Designing an antibody Fv against an Actinomycetota NIL domain-containing protein

Target, the NIL domain-containing protein: MTTSQRLFVSFPEALVDRPMVYEIIKRFDVIPSIRRANVEEHSGWTILEISGEAQSIADSIAYLEELGCTVNQMEGDVLQG

Starting Fv, numbered sequentially along each chain: VH: EVQLLESGGGLVQPGGSLRLSCAVSGITDSYYIDNWVRQAPGKGLEWIGIITQFGELSYATWAKGRFTISRDNSKNTVYLQMNSLRAEDTAVYYCAREDVGGNFDFGMYLWGQGTLVTVSS VL: DIQMTQSPSSVSASVGDRVTITCQSSPSISSSGLSWYQQKPGKAPKLLIYEASSLQSGVPSRFSGSGSGTDFTLTISSLQPEDFATYYCGGEDPLRARITFGGGTKVEIK

A model of the two together, with the target as the first chain:
């Protein structure tokens, strides 16, 4: 079953030059979409929307966290009254 | 029905400091990024920086070092700390919100009314 | 920081005219990072167009945006009295979440 999850990902200096988005595509067969990014010399963050099988998305998150990223899962929009 | 209201503007001497507040009111659980933007009298818009709801920051190159953005989520308030103020910092200061919970939505859809900062001896 | 070059700096036009405003970015940016704003004297800016071509809720359909890469255009198909204002583009750096505004275009009554 294909689903999607929006993530806020922060990464430390050691990972700034690491192609983590490419890695999760190849390892877990997910489709990420970059909504926003801020990549600086010593740190960065990005907002990713990842689509794929639910387990593949979960594995992608675990992989990013194992590498040293901070991942905040975003549950999507809430309609405002 | 989210609203933004800036406050804290006023007259300050060169070299002084001032902290601006942007109070956020209304019900929102959406995902957002808040911006500070300024406009000198008779001039165009100048972006200062952003803060995400998670505290991540980015600044215009000229603002880095003198201006600091922060937030207090318990008060639903974003701050702009301005130090070592100069005459060229005289401007109306706006806070503005982007909704990043929608699909590919990068526009500043919500703006406050602005607060005037005058730097003069 | 990216550069956004907006032209013209001003335009004199009559009600009913077609008005075209351009922004050029240096370097190239994603269309998703390009927005257009309207500002009337003494008021805060108002978002018109996001993602280069998407119309913000409540904005009349006479406004449209187009372009990609380095060249972006805002078009007002038939100018109305309430459209006399200053217009700004805003462009986001694709690698840094930094925004640069164009210099603005003042649309005045001929």
């Amino acid at each position: 079953m294909t689903t999607s999850q929006r993530l806020f990902v922060s990464f430390p200096e050691a990972l700034v030059d690491r192609p983590m988005v490419y890695e999760i595509i190849k390892r877990f067969d997910v489709i990420p979409s970059i909504r926003r990014a801020n990549v600086e010399e010593h740190s960065g963050w990005t907002i990713l929307e990842i689509s794929g099988e639910a387990q593949s998305i979960a594995d992608s998150i675990a992989y990013l966290e194992e590498l040293g990223c901070t991942v905040n899962q975003m549950e999507g929009d809430v309609l405002q009254g | 029905e989210v609203q933004l209201l800036e406050s804290g503007g006023g007259l300050v001497q060169p070299g002084g400091s001032l902290r601006l507040s942007c109070a956020v009111s209304g019900i929102t659980d959406s995902y957002y990024i808040d911006n500070w933007v300024r406009q000198a009298p008779g001039k165009g818009l100048e972006w200062i920086g952003i803060i995400t709801q998670f505290g991540e920051l980015s600044y215009a190159t000229w603002a880095k070092g003198r201006f600091t953005i922060s937030r207090d989520n318990s008060k639903n308030t974003v701050y702009l700390q301005m130090n070592s103020l100069r005459a060229e910092d005289t401007a109306v200061y706006y806070c503005a919100r982007e909704d990043v919970g929608g699909n590919f939505d990068f526009g500043m859809y919500l703006w406050g009314q602005g607060t005037l900062v005058t730097v003069s001896s | 920081d990216i550069q956004m070059t907006q032209s013209p700096s001003s335009v004199s036009a009559s009600v009913g005219d077609r008005v075209t405003i351009t922004c050029q970015s240096s370097p190239s940016i994603s269309s998703s990072g390009l927005s257009w704003y309207q500002q009337k004297p003494g008021k805060a800016p108002k978002l018109l167009i996001y993602e280069a071509s998407s119309l913000q809720s409540g904005v009349p359909s006479r406004f449209s945006g187009s372009g990609s890469g380095t060249d972006f255009t805002l078009t007002i198909s038939s100018l109305q009295p309430e459209d006399f204002a200053t217009y700004y583009c805003g462009g986001e750096d694709p690698l840094r979440a930094r925004i640069t505004f164009g210099g603005g275009t003042k649309v005045e009554i001929k």

Every structure and binding outcome here is a computed prediction, and none has been measured.

Heavy-chain F54 rests against target F8 and N72, G101 grazes target R6 and D77, and the G102 backbone hydrogen-bonds to that aspartate. What happens with F54->L, G101->I and G102->M together? Predicted affinity is lower, so the starting design stays. The variant cannot be placed reliably on the target, leaving the cause open.

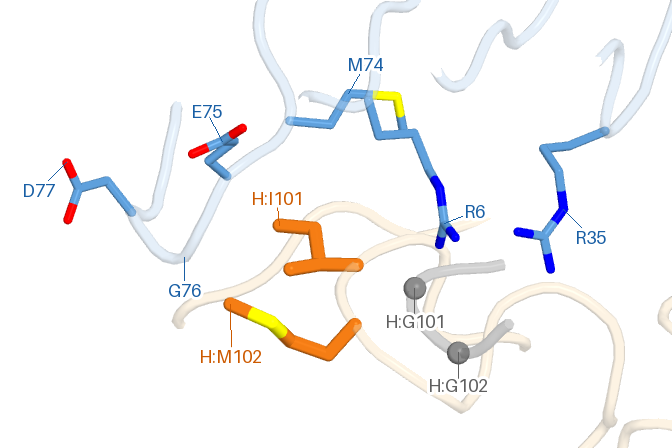
Heavy-chain G101->I and G102->M near target R6 and D77, with old side chains gray, new ones orange and target residues blue. Throughout, dashed lines are the polar contacts of just the one model drawn; the text goes by what most predictions agree on, which may be fewer bonds.

Heavy-chain D29 only brushes target V78. How does reversing its charge with D29->R fare? The mutation is predicted to be advantageous and is kept. The arginine forms a salt bridge with target D77, probably replacing repulsion between two acids with attraction.

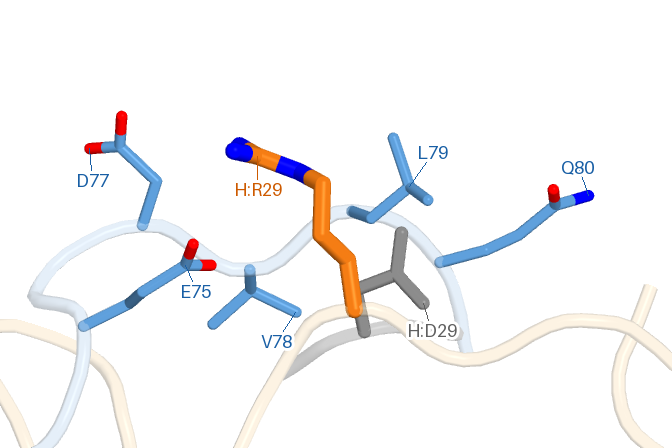
Heavy-chain D29->R beside target D77 and V78.

Heavy-chain I50 and T52 both contact target W45, while T52 and F54 meet target F8. What follows from I50->W, T52->W and F54->N? The variant falls far below the best design so far in silico. No dependable pose emerges; two tryptophans may crowd this aromatic patch, and asparagine may cover it poorly.

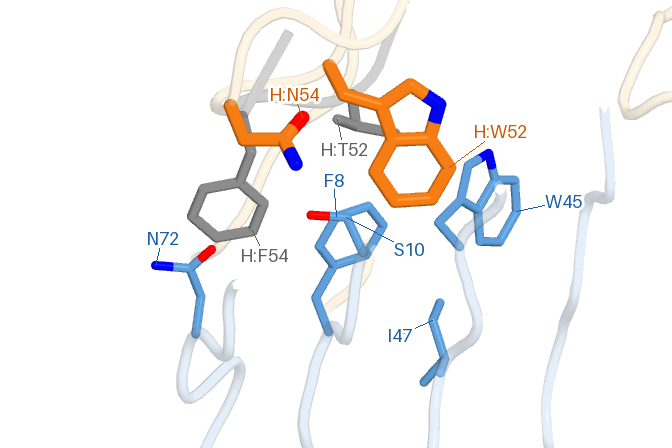
Heavy-chain T52->W and F54->N near target F8, W45 and N72.

Heavy-chain R29 pairs with target D77, and heavy-chain E98 and light-chain E92 both pair with target R36. What if R29->L, E98->Q and E92->Q neutralize all three? Predicted affinity is much lower. The binding mode becomes uncertain, plausibly because neutral side chains cannot make those salt bridges, though their separate contributions are unknown.

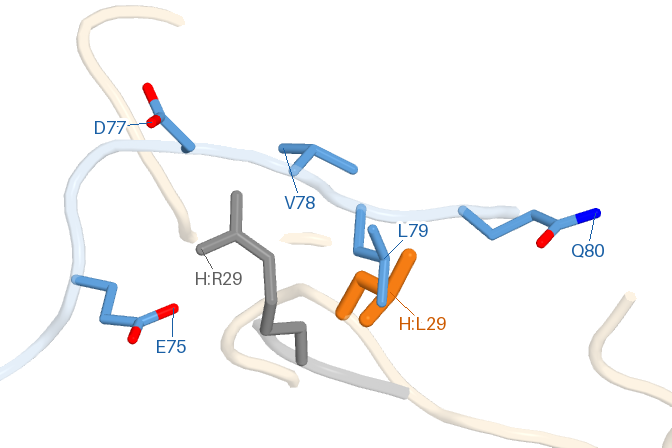
Heavy-chain R29->L, overlaid on the earlier pose, near target D77.

Heavy-chain V100 lies against target I47 and hydrogen-bonds through its backbone to target R6. How does V100->S compare? It underperforms in silico. Serine keeps the backbone bond but loses the I47 contact, suggesting that this site prefers a nonpolar side chain.

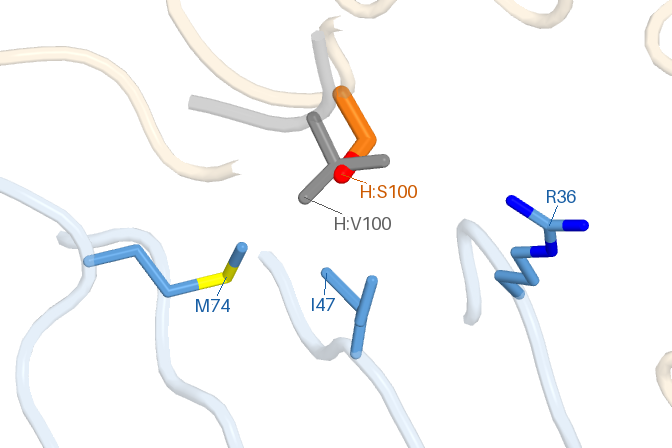
Heavy-chain V100->S near target R36, I47 and M74.

Heavy-chain N103 has only glancing contact with target R6, R35 and E49. What does the larger ring of N103->W do? It is predicted to be damaging. Tryptophan makes the same faint contacts, so these do not explain the decline.

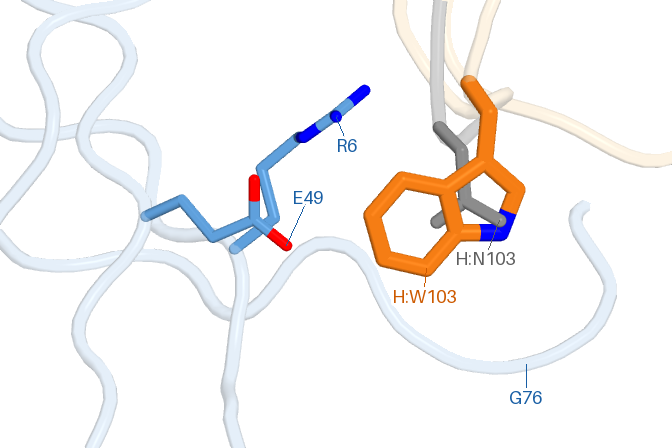
Heavy-chain N103->W near target R6 and E49.

Heavy-chain S30 skims target D77 and V78, F54 covers target F8 and N72, and F104 now just reaches target R6 and R35. What comes of S30->L, F54->L and F104->W? Predicted affinity drops, and the model settles on no clear pose. Both variants containing F54->L have lost ground, but neither isolates it.

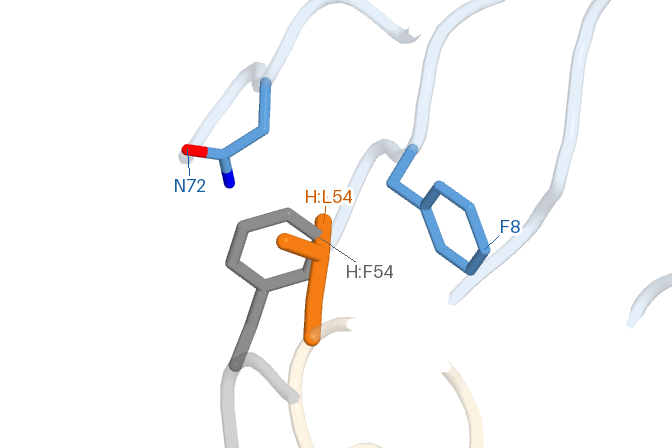
Heavy-chain F54->L beside target F8 and N72.

Suppose heavy-chain F104, with its slight reach toward target R6 and R35, changes alone through F104->T. Which way does the prediction move? The variant outperforms in silico and becomes the best design so far. Threonine has no lasting target contact, but heavy-chain R29 gains a backbone bond with target V78, and heavy-chain Y32 and N76 hydrogen-bond to target Q80. The benefit appears indirect, perhaps from the Fv settling differently without the ring.

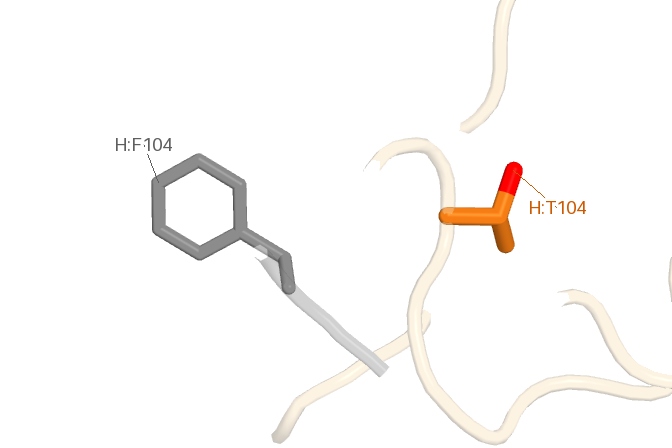
Heavy-chain F104->T, with the old binder overlaid on the new pose.

Heavy-chain V100 contacts target R6 and I47, G102 grazes target R6, and F106 lies along target R35 and R36. What is the effect of V100->I, G102->N and F106->E? The combination is predicted to be damaging. Isoleucine reaches target F8, asparagine makes only marginal contacts, and glutamate holds none, while heavy-chain R29 loses its salt bridge. Losing the ring may matter, even with an acid offered to the arginines.

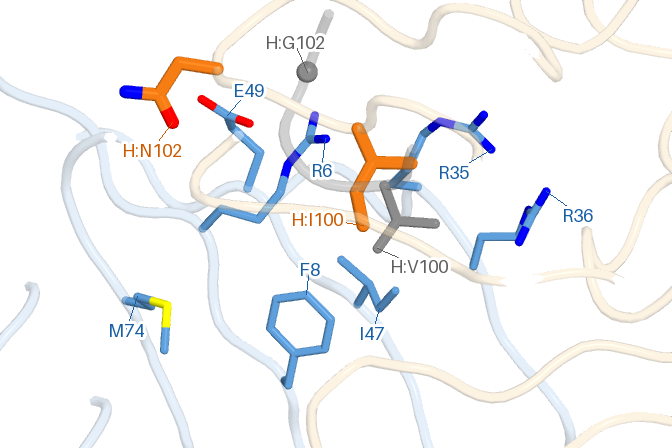
Heavy-chain V100->I and G102->N near target R6, F8 and I47.

Heavy-chain R29 engages target D77 and V78, Y32 bonds to target Q80, and F106 covers target R35 and R36. Where do R29->D, Y32->S and F106->Y lead? Predicted affinity is lower. Tyrosine still meets target R36 and bonds to the R35 backbone, but aspartate and serine largely let go of the target's terminal loop, which is the likelier cost.

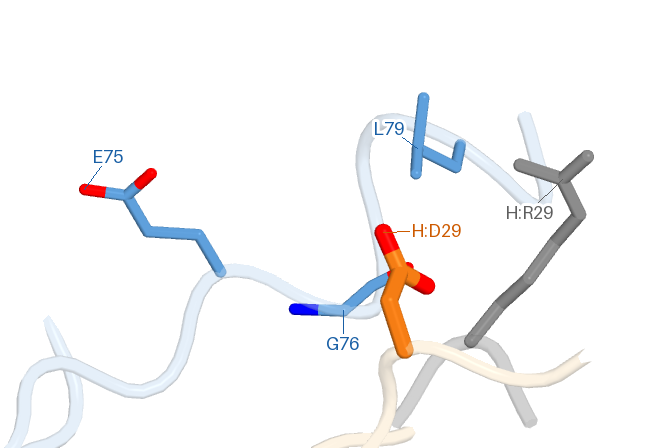
Heavy-chain R29->D near target E75, G76 and L79, with the old binder overlaid on the new pose.

Heavy-chain Y31 nestles against target M74, E75 and V78 and bonds to the backbones of target Q73 and E75. How does Y31->E perform? It underperforms in silico. Glutamate retains the M74 and E75 contacts, but neighboring hydrogen bonds to target V78 and Q80 disappear. In this setting the tyrosine seems to help position the loop.

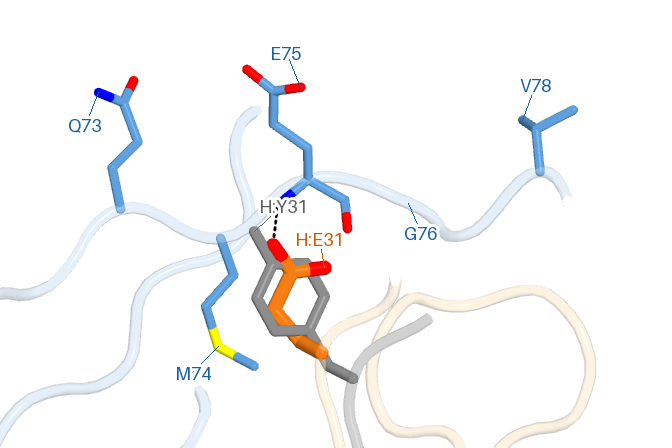
Heavy-chain Y31->E beside target M74, E75 and V78.

Heavy-chain I27 brushes target L79 and Q80, heavy-chain T52 sits against target F8 and W45, and light-chain P94 grazes target A37. What do I27->F, T52->Q and P94->A yield? They are predicted to be severely damaging. Without a trustworthy pose the cause is unclear, although both variants that enlarge T52 fare very poorly, hinting at limited room.

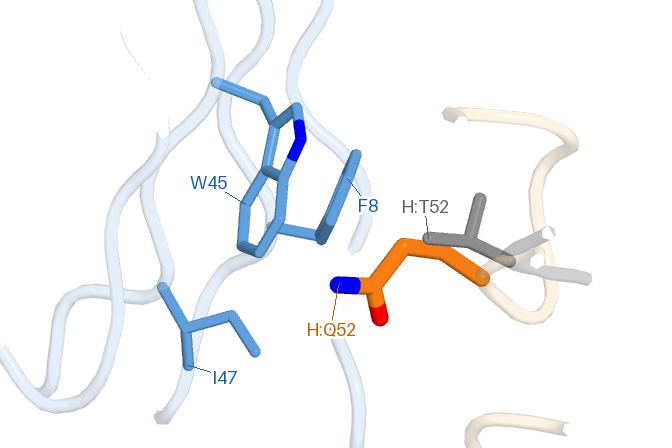
Heavy-chain T52->Q near target F8, W45 and I47.

What if F106->S alone replaces the heavy-chain ring lying on target R35 and R36? Predicted affinity falls. Serine makes no persistent contact, and bonds to target V78 and Q80 are lost elsewhere. An aromatic face can lie along arginine side chains, a role serine is probably too small to fill.

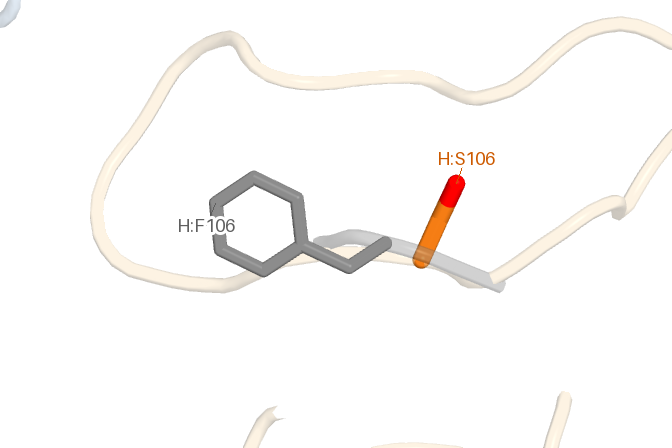
Heavy-chain F106->S, with the old binder overlaid on the new pose.

Heavy-chain S30 lightly contacts target V78. Does S30->G change anything? It is predicted to be tolerated, with about the same result, and is not adopted. Glycine gains a backbone bond with target V78 as heavy-chain R29 loses one, apparently an even exchange.

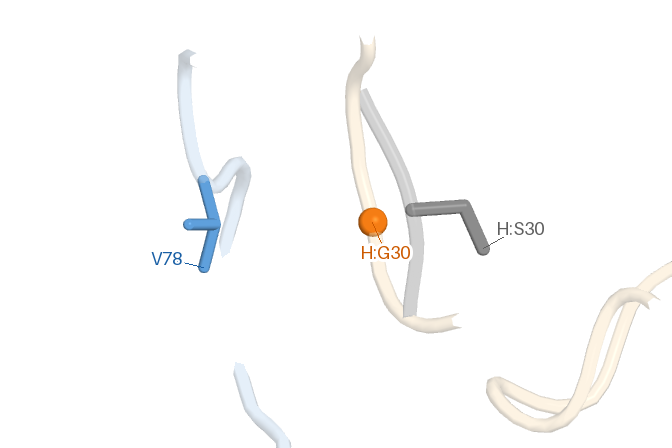
Heavy-chain S30->G beside target V78.

Heavy-chain S58 and R97 skim target N38 and Q80 respectively, while light-chain E92 forms a salt bridge with target R36. How do S58->H, R97->S and E92->W fare? Predicted affinity is far lower, and no reliable complex is modelled. Losing the bridge is a plausible cause, as both variants lacking E92 fall sharply, but each carries other mutations.

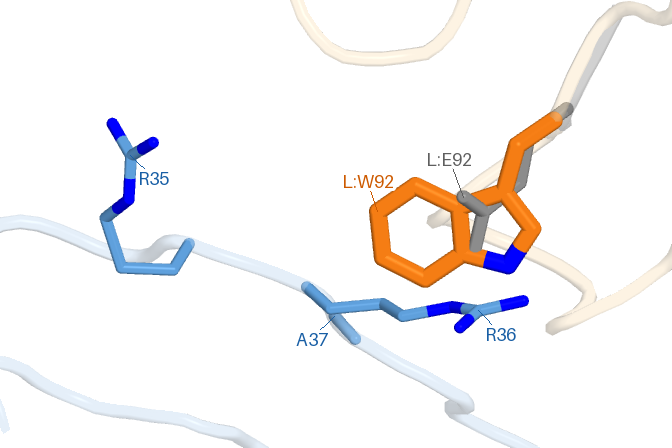
Light-chain E92->W, overlaid on the earlier pose, near target R35, R36 and A37.

Heavy-chain G102 grazes target R6, heavy-chain D105 makes salt bridges with target R6 and R35, and light-chain P94 just reaches target A37. What results from G102->P, D105->N and P94->V? The variant outperforms in silico, and all three mutations carry forward. Proline fits against target M74 and E75, while valine contacts target I34 and R35 and forms a backbone bond with A37. Unlike the proline it replaces, valine has a backbone NH to donate. Asparagine makes no steady contact, so the gains apparently outweigh the lost bridges.

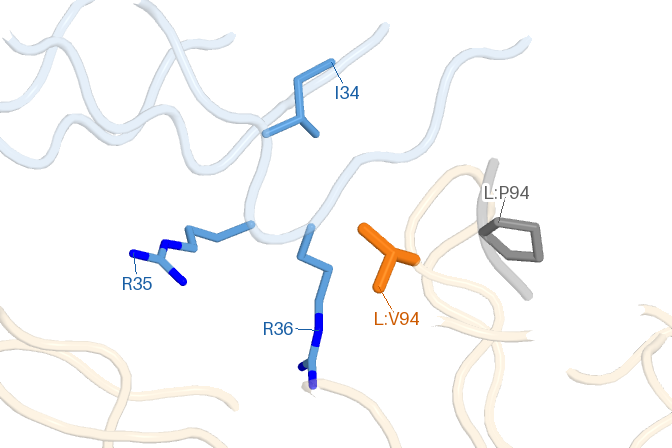
Light-chain P94->V near target I34, R35 and R36.

Heavy-chain S30 and N103 now lack stable contacts, and Y31 touches target M74 and bonds to the E75 backbone. What should be expected of S30->G, Y31->E and N103->G? Together they are predicted to be advantageous and are kept. G30 makes backbone bonds to target V78 and Q80, E31 meets target F8 and M74 and bonds to the E75 and G76 backbones, and G103 grazes target R6. Since Y31->E alone was unfavorable earlier, context seems to matter, perhaps through the flexible glycines or the recently added heavy-chain P102.

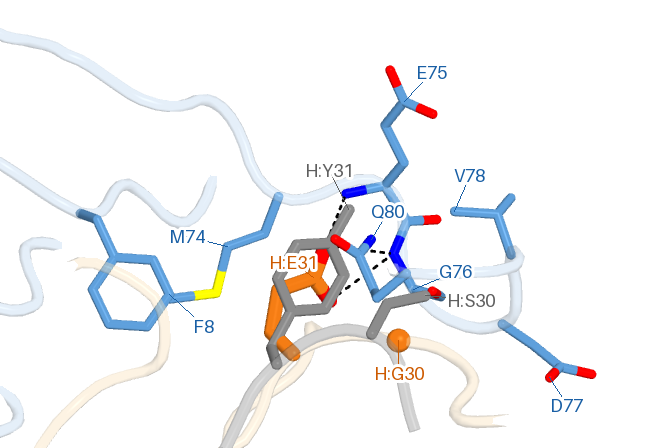
Heavy-chain Y31->E and S30->G near target F8, M74, V78 and Q80.

Heavy-chain G101 hydrogen-bonds through its backbone to target R6. What does adding an acid with G101->D do? Predicted affinity is lower. Aspartate keeps that bond and touches target G76 but forms no salt bridge. Heavy-chain V100 and P102 lose contact with target I47 and E75 respectively, suggesting that the side chain displaces its neighbors.

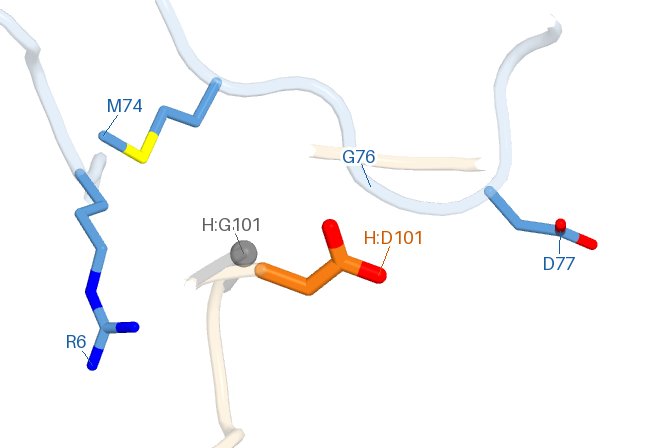
Heavy-chain G101->D near target R6, G76 and D77.

The best design overall carries heavy-chain D29->R, S30->G, Y31->E, G102->P, N103->G, F104->T and D105->N, plus light-chain P94->V. It far outperforms the starting Fv in silico, with a confidently modelled interface.

Its sequence: VH: EVQLLESGGGLVQPGGSLRLSCAVSGITRGEYIDNWVRQAPGKGLEWIGIITQFGELSYATWAKGRFTISRDNSKNTVYLQMNSLRAEDTAVYYCAREDVGPGTNFGMYLWGQGTLVTVSS VL: DIQMTQSPSSVSASVGDRVTITCQSSPSISSSGLSWYQQKPGKAPKLLIYEASSLQSGVPSRFSGSGSGTDFTLTISSLQPEDFATYYCGGEDVLRARITFGGGTKVEIK

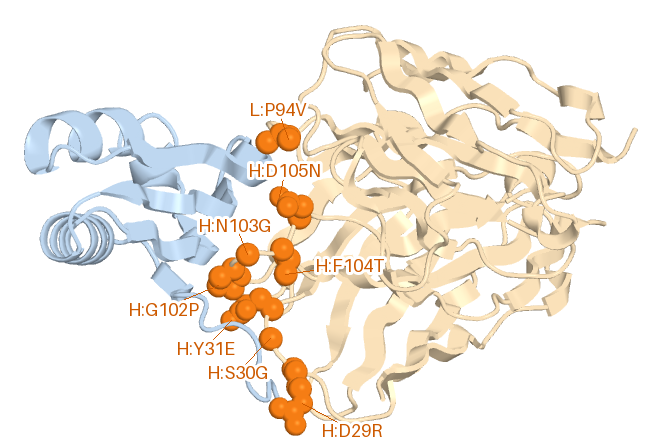
The whole final complex, with the target pale blue, the binder pale orange and side chains that differ from the start as orange spheres.

The predictions favor a binder that surrounds target R36 with acids at heavy-chain 98 and light-chain 92 and an aromatic ring at heavy-chain 106. Nonpolar side chains suit heavy-chain 100, against target I47, and light-chain 94, against target I34, where the light-chain backbone also pairs with target A37. Target F8 and W45 are best served by the original heavy-chain I50, compact T52 and aromatic F54, although these were changed only in combinations.

Along the target loop from M74 to Q80, the models favor heavy-chain R29 near target D77, hydrogen bonds from heavy-chain G30 and E31 as a pair, and packing from heavy-chain P102. They also prefer glycine at heavy-chain 101 and small residues at 103 and 104. They argue against neutralizing the acids around target R36, crowding target F8 and W45, replacing heavy-chain V100 or F106 with serine, and assuming that an acid will help simply because a target arginine is nearby.